# Fitting a helical minibinder to a HicB-like antitoxin

A surface that mixes charged and nonpolar groups poses a double problem: a binder must cover the nonpolar side chains without stranding the charges away from water or a partner. This site on a HicB-like antitoxin was such a surface, with acidic residues set among aliphatic and aromatic ones on its strands, helices and loops.

Target sequence: MNYTATVTREGDMWLAEVPGLPGAHAYARTLSRLREELTDAVILSADLDDDADVGIEFQLDPKSTNQLIIDAFEVARQRVALRDKECQVVRQTAAVAKKLIADGWSVRDAAGALDVTPGRISQLVKQ

Starting design, a 77-residue minibinder: APKIIRKMIKEILELIRKQKRELKKLEKKKSPGDKKELKRLLKKLDRLSKRYDKFKQRLADYAYKYLKKLLKKIRKL

Structure prediction before any mutation:
């Protein structure tokens, strides 16, 4: 289950809540601890199993005015988007590599077309 | 601050009340499968109680910090 949490900074503490899920809130000195505490809160508030796989995406409160924090969260969002796009391209590369090999292309030609190494083609088609 | 922490406490207390009602229903059933569910509910209540204590302590810390600031102003008169 994936949840979006609104995060704010107050003094030396981080606060988070999941909109629409009463009791799913936390506070902590670090974002790492905040994520742990909020995960626990979501499990309790949504009555999930203790071992439930809970995904939490932090979003900075739109009312935040600290530009350094705003910039940090924006950079982090951009880094996640790049990681997601890279994963997408890797999946696409593997799919096309398999089709090229099945269509009779050599490993070297498939590698050339996809701009990867021949060794990488061999890895991708085995998966 | 203190308003947000009070909201958090209120919501935790409502969850505790809900779990206590479920525990009471379980006691009335007294079926063979209830031991596992009883353990689950008791563990959940313990976790909620710990969160309640944490937020109450945070509220107390706010009150203490405010009192210290007030006393500091009085000393400078």

All structures and binding effects described here were predicted by computer, and none was measured in a laboratory.

In the starting model, the binder's first helix lay against target Leu15, Glu17 and His25. Its second helix covered target Tyr27 and Leu44 and presented basic side chains to target Glu37, Asp40, Asp47 and Asp50. In each round a script mutated the best design so far, and only improvements were carried forward.

## Round 1: R47N

The predicted effect of R47N, in the second helix, was negative. Binder Arg47 had formed salt bridges with target Asp40 and Asp50 while resting on target Leu44, and the variant could not be placed reliably on the target. Short, neutral asparagine probably lacked the reach and charge for this acidic patch.

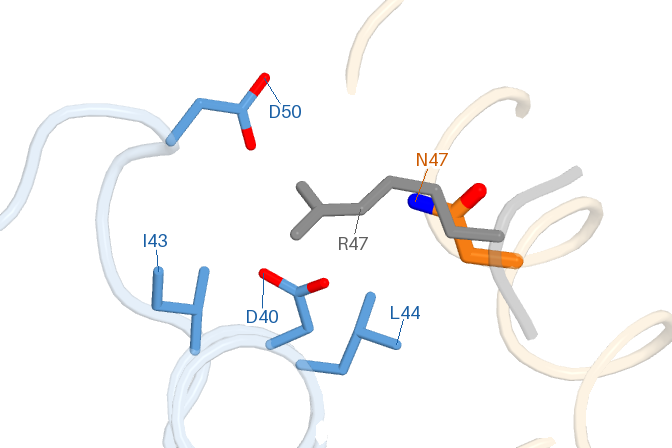
R47N, with the old side chain in gray, the new one in orange, and target Asp40, Ile43, Leu44 and Asp50 in blue. These views use one predicted model apiece and draw its polar contacts as dashes; the text follows the consensus of the predictions, so the two can differ.

## Round 2: I4M

I4M, in the first helix, was predicted to be neutral. Binder Ile4 had packed against target Leu15, whereas the more flexible methionine only grazed it. The looser contact had no evident cost.

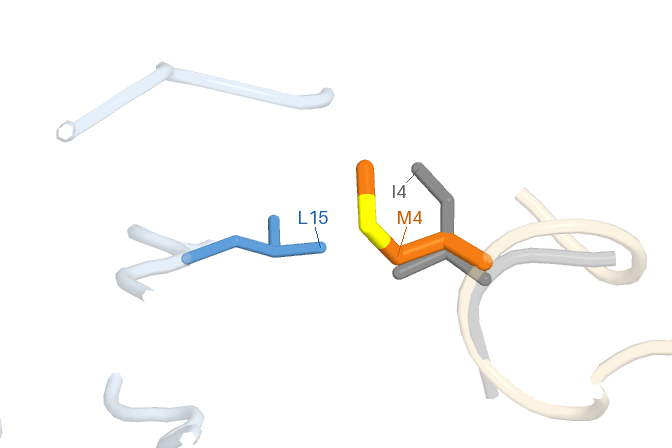
I4M beside target Leu15.

## Round 3: M8I

M8I, a turn further along, left predicted affinity about the same. Both side chains lay against target His25. Binder Arg51 gained contact with target Leu44 while binder Ala1 lost its backbone hydrogen bond to target Glu10, changes that may have offset each other.

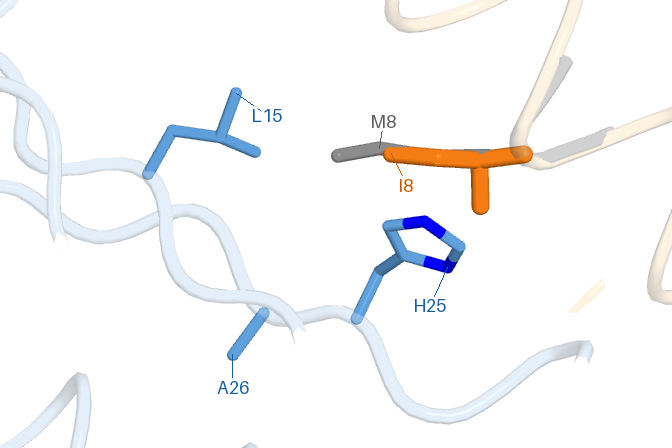
M8I with target Leu15, His25 and Ala26.

## Round 4: Y62E

Y62E, in the second helix, performed like the starting design in silico. Binder Tyr62 had hydrogen-bonded to target Glu10, while glutamate merely brushed target Tyr27. That bond apparently contributed little, as is common where water competes for polar groups.

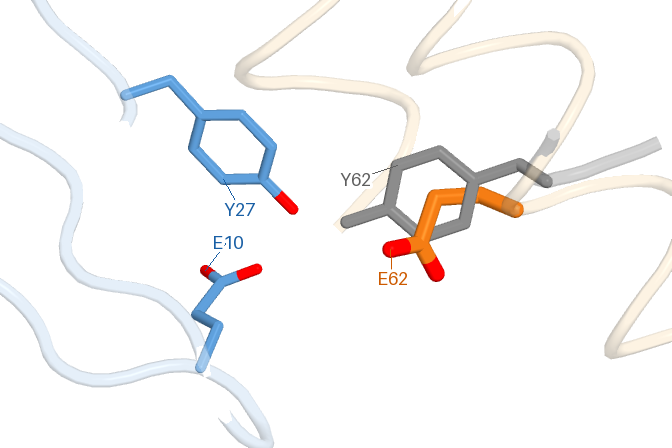
Y62E with target Glu10 and Tyr27.

## Round 5: E11W and K44L

The pair E11W and K44L, one in each helix, was inferior by the score. Binder Glu11 had touched target Pro22 and hydrogen-bonded to target His25 and the Gly23 backbone. Binder Lys44 had lain on target Leu44 and paired with target Asp47. The variant gave no dependable complex, perhaps because it lost these polar links, though neither mutation could be singled out.

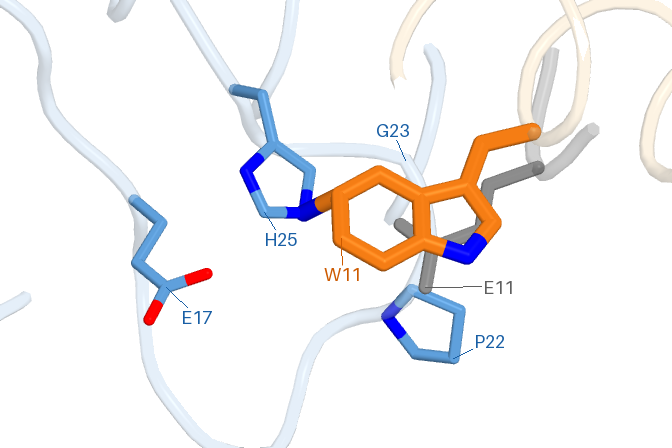
E11W with target Glu17, Pro22, Gly23 and His25.

## Round 6: R51E and R58D

With R51E and R58D in the second helix, predicted affinity fell. Binder Arg51 had hydrogen-bonded to the backbone of target His25 and touched target Ala41, while binder Arg58 had rested on target Met13 and Tyr27. No convincing bound arrangement emerged, plausibly because the acidic surface repelled the new carboxylates.

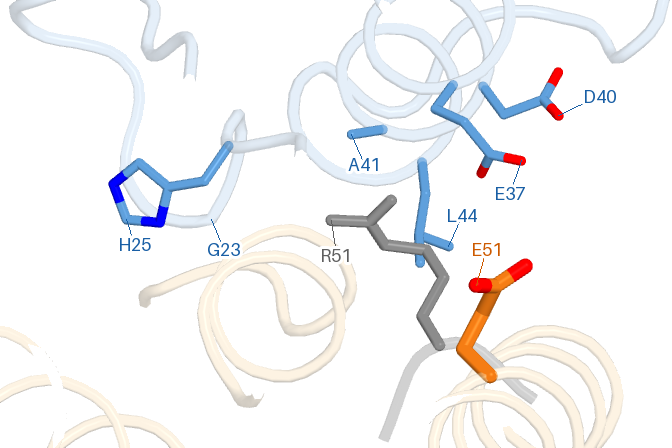
R51E with target Gly23, His25, Glu37, Asp40, Ala41 and Leu44.

## Round 7: I4L

The predicted effect of I4L was negligible. Leucine preserved the packing against target Leu15, and binder Arg51 picked up contact with target Leu44. Aliphatic side chains of this size seemed interchangeable at binder position 4.

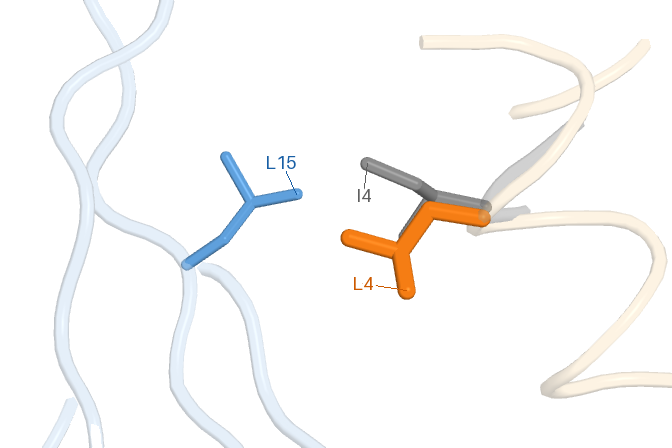
I4L beside target Leu15.

## Round 8: K44L and R47G

Together, K44L and R47G underperformed in silico. They removed the second-helix charges that had paired with target Asp40, Asp47 and Asp50, and the binder's placement became uncertain. Lost attraction was a likely cause, and glycine may also have weakened the helix.

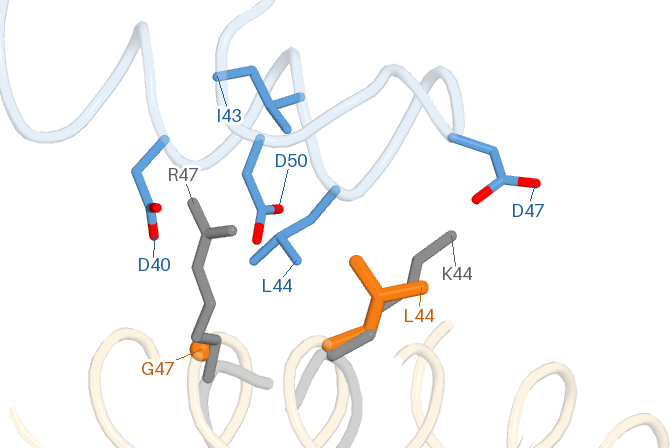
R47G and K44L overlaid on the earlier design's pose, with target Asp40, Ile43, Leu44, Asp47 and Asp50.

## Round 9: R47K and K54Q

R47K with K54Q was predicted to be neutral, so the starting design remained the best so far. Binder Lys47 still reached target Leu44 and Asp50, though not Asp40, suggesting that a long cation could suffice there. Binder Gln54 gave up the lysine's salt bridge to target Glu37 and its contacts with target Tyr27. A new hydrogen bond from binder Arg58 to that tyrosine's backbone may have compensated.

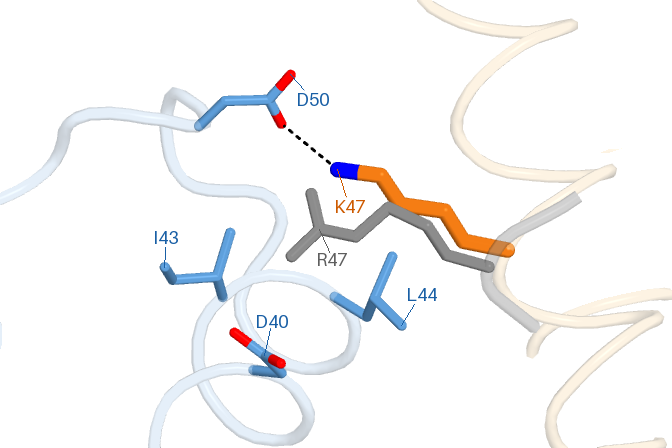
R47K with target Asp40, Ile43, Leu44 and Asp50.

## Round 10: I4F and Y62L

With I4F and Y62L, predicted affinity rose, and both were carried forward. Binder Phe4 kept the contact with target Leu15 and extended to target His25, whereas binder Leu62 lost the bond to target Glu10 and only skimmed target Tyr27. Binder Met8 and Lys44 gained packing against target Ala26 and Asp47, respectively, and binder Arg47 lost its bridge to target Asp40. The broad ring may have covered surface that aliphatic residues missed, but neither mutation was tested alone.

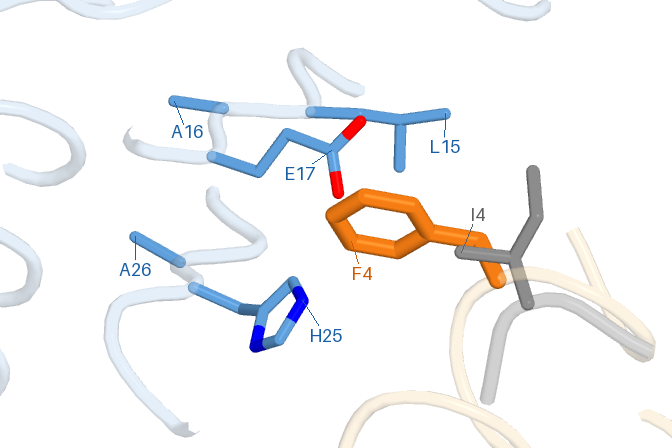
I4F with target Leu15, Ala16, Glu17, His25 and Ala26.

## Round 11: K44L

K44L alone was predicted to be deleterious. Binder Lys44 had packed against target Leu44 and Asp47, hydrogen-bonding to the former's backbone and forming a salt bridge with the latter. Leucine retained only the packing against target Leu44, and binder Met8 lost contact with target Ala26. The lysine's charged tip therefore appeared to matter.

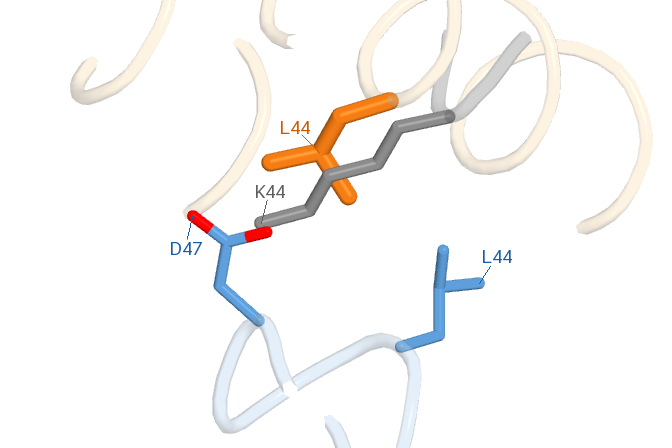
K44L with target Leu44 and Asp47.

## Round 12: R47G

R47G alone was inferior by the score to the best design so far. Binder Arg47 had contacted target Leu44 and Asp50, and without it the complex could not be modelled with confidence. As with asparagine, losing the long, positive side chain was the probable cause.

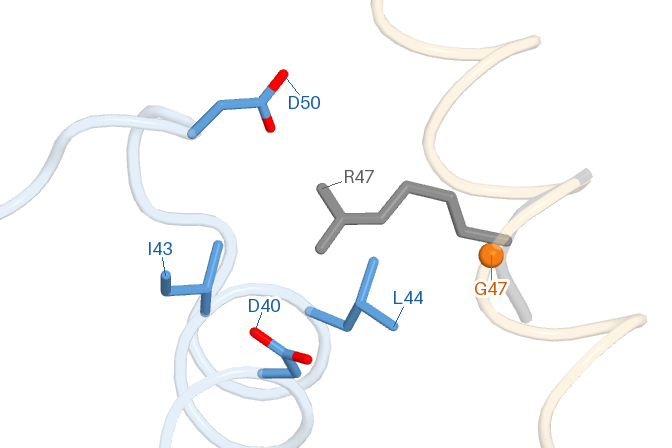
R47G with target Asp40, Ile43, Leu44 and Asp50.

## Round 13: I5F

I5F, in the first helix, outperformed the best design so far in silico and was kept. Binder Ile5 had touched target Tyr27, but phenylalanine spanned both that residue and target Leu15. Binder Lys54 and Phe55 gained packing against target Tyr27, and Phe55 against target His25 as well. Wider coverage of the strands seemingly outweighed the contacts lost between binder Glu11 and target His25, and between binder Met8 and target Ala26.

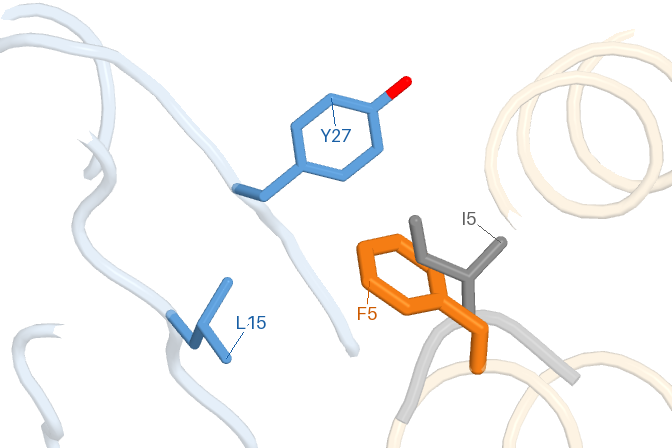
I5F with target Leu15 and Tyr27.

## Round 14: R40H

R40H, in the second helix, had a negative predicted effect. Binder Arg40 had formed a salt bridge with target Asp47, which histidine scarcely reached. Being shorter and mostly uncharged at neutral pH, histidine was presumably a poor partner for the carboxylate.

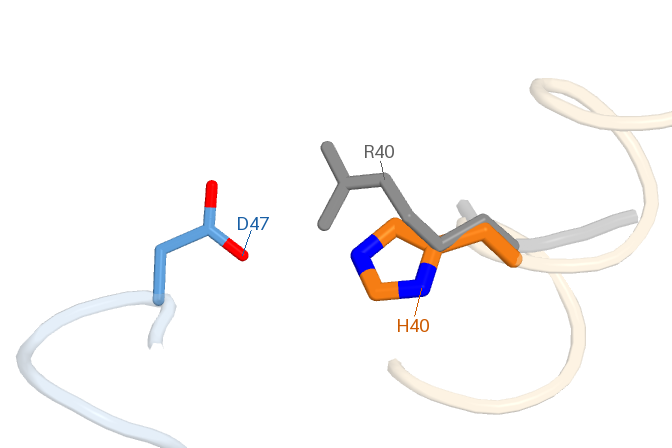
R40H beside target Asp47.

## Round 15: F5A and R58A

With F5A and R58A, predicted affinity fell sharply. Binder Phe5 had covered target Leu15 and Tyr27, but Ala5 made no lasting contact. Binder Arg58 had covered target Met13 and Tyr27, but Ala58 only grazed the tyrosine. Binder Glu11 and Lys44 regained hydrogen bonds, apparently too little to repay the uncovering of this surface. Each mutation's share of the loss remained unknown.

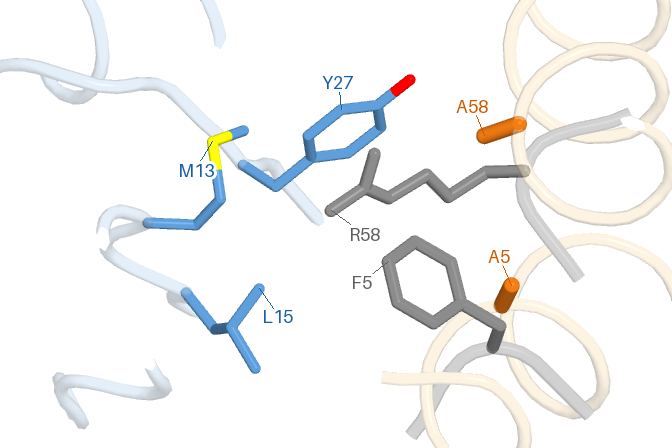
R58A and F5A with target Met13, Leu15 and Tyr27.

## Round 16: M8R

M8R was predicted to be deleterious. Binder Met8 had lain against target Gly23 and His25; arginine kept the histidine contact and formed a salt bridge with target Glu17. However, binder Lys7 lost its own bridge to that glutamate, and binder Phe4 lost contact with target Ala16 and His25. Despite gains at binder Glu11, Ile12 and Lys44, the bulky arginine seemed to cost its neighbours more than it added.

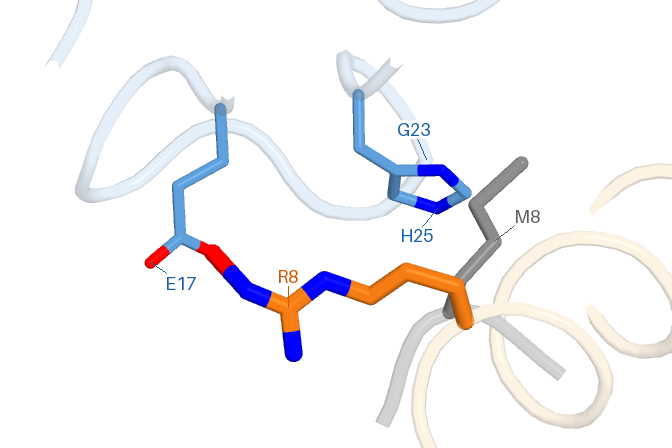
M8R with target Glu17, Gly23 and His25.

## Round 17: E11A and F55D

E11A combined with F55D underperformed in silico. Binder Ala11 still touched target Pro22 but lost the hydrogen bond to the target Gly23 backbone. In the second helix, binder Asp55 exchanged the ring's packing against target His25 and Tyr27 for a hydrogen bond to the histidine. Either loss could have outweighed the new contacts made by binder Met8 and Lys44.

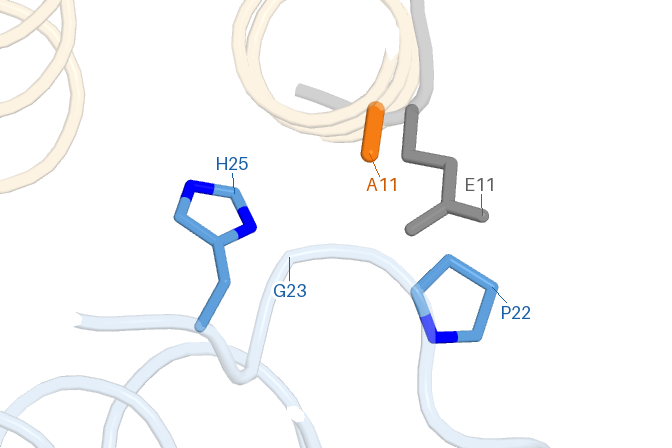
E11A with target Pro22, Gly23 and His25.

## Round 18: E11R and F55M

E11R with F55M was far inferior by the score. Binder Arg11 lay against target Pro22 and His25 without bonding to target Gly23, and binder Met55 kept target Tyr27 but lost His25. Binder Lys54 also lost its packing against that tyrosine. Yet other contacts appeared, including a salt bridge from binder Arg51 to target Glu37, so the contacts did not readily explain so large a drop.

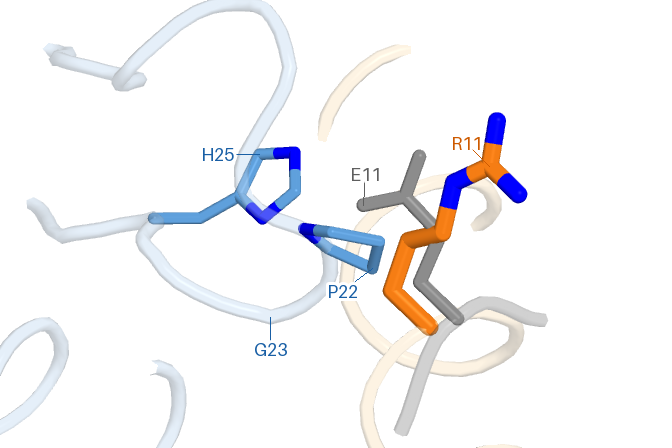
E11R with target Pro22, Gly23 and His25.

## Round 19: M8A

M8A was predicted to be strongly beneficial and was retained. Binder Ala8 still touched target His25, though no longer Gly23, and binder Lys44 regained its hydrogen bond to the target Leu44 backbone. That bond had also appeared in poorer variants, so the contacts alone did not explain the gain. Small, helix-favoring alanine may have let the helix settle more comfortably than methionine, isoleucine or arginine had.

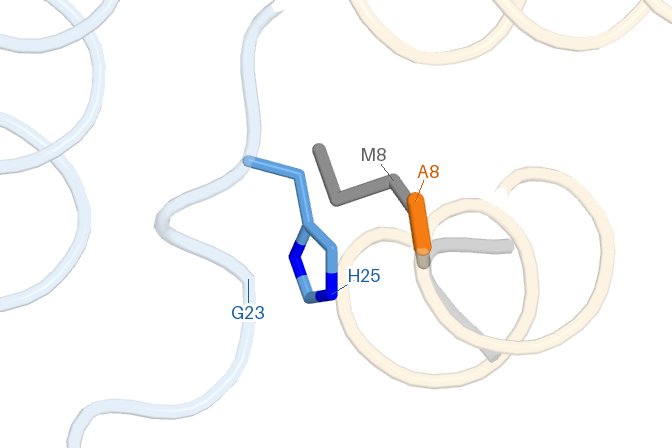
M8A with target Gly23 and His25.

## The resulting design

The best design overall carried I4F, I5F, M8A and Y62L. It was far superior to the starting design by the score, and its interface was predicted with confidence.

Final sequence: APKFFRKAIKEILELIRKQKRELKKLEKKKSPGDKKELKRLLKKLDRLSKRYDKFKQRLADLAYKYLKKLLKKIRKL

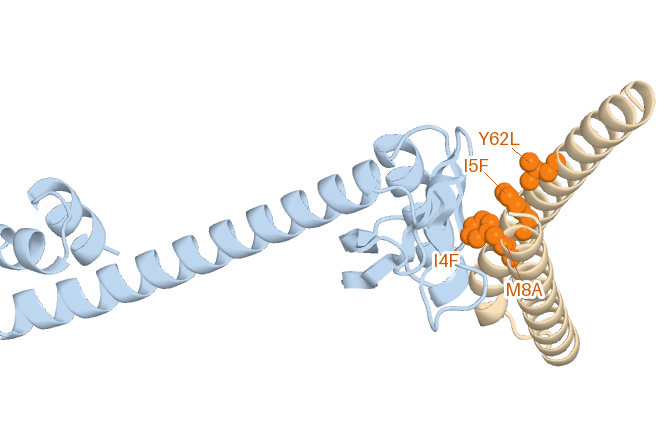
The whole final complex, with the target in pale blue, the binder in pale orange and the side chains that differ from the start as orange spheres.

## What this target wants from a binder

Against the target's strands, the predictions favored aromatic packing beside a small residue: binder Phe4 and Phe5 over target Leu15, His25 and Tyr27, with Ala8 next to the histidine. The evidence was direct for Phe5 and Ala8, whereas Phe4 arrived together with Leu62. Paired mutations also supported keeping binder Phe55 and Arg58 over the strands, and Glu11 and Arg51 as hydrogen-bond partners for the target's backbone.

Against target Asp47 and Asp50, the predictions favored long, positive side chains at binder positions 40, 44 and 47, with lysine apparently an acceptable substitute at 47. They disfavored shortening or neutralizing those residues, placing arginine at binder position 8, and combinations that stripped packing from target Tyr27 or put acids at binder positions 51, 55 and 58.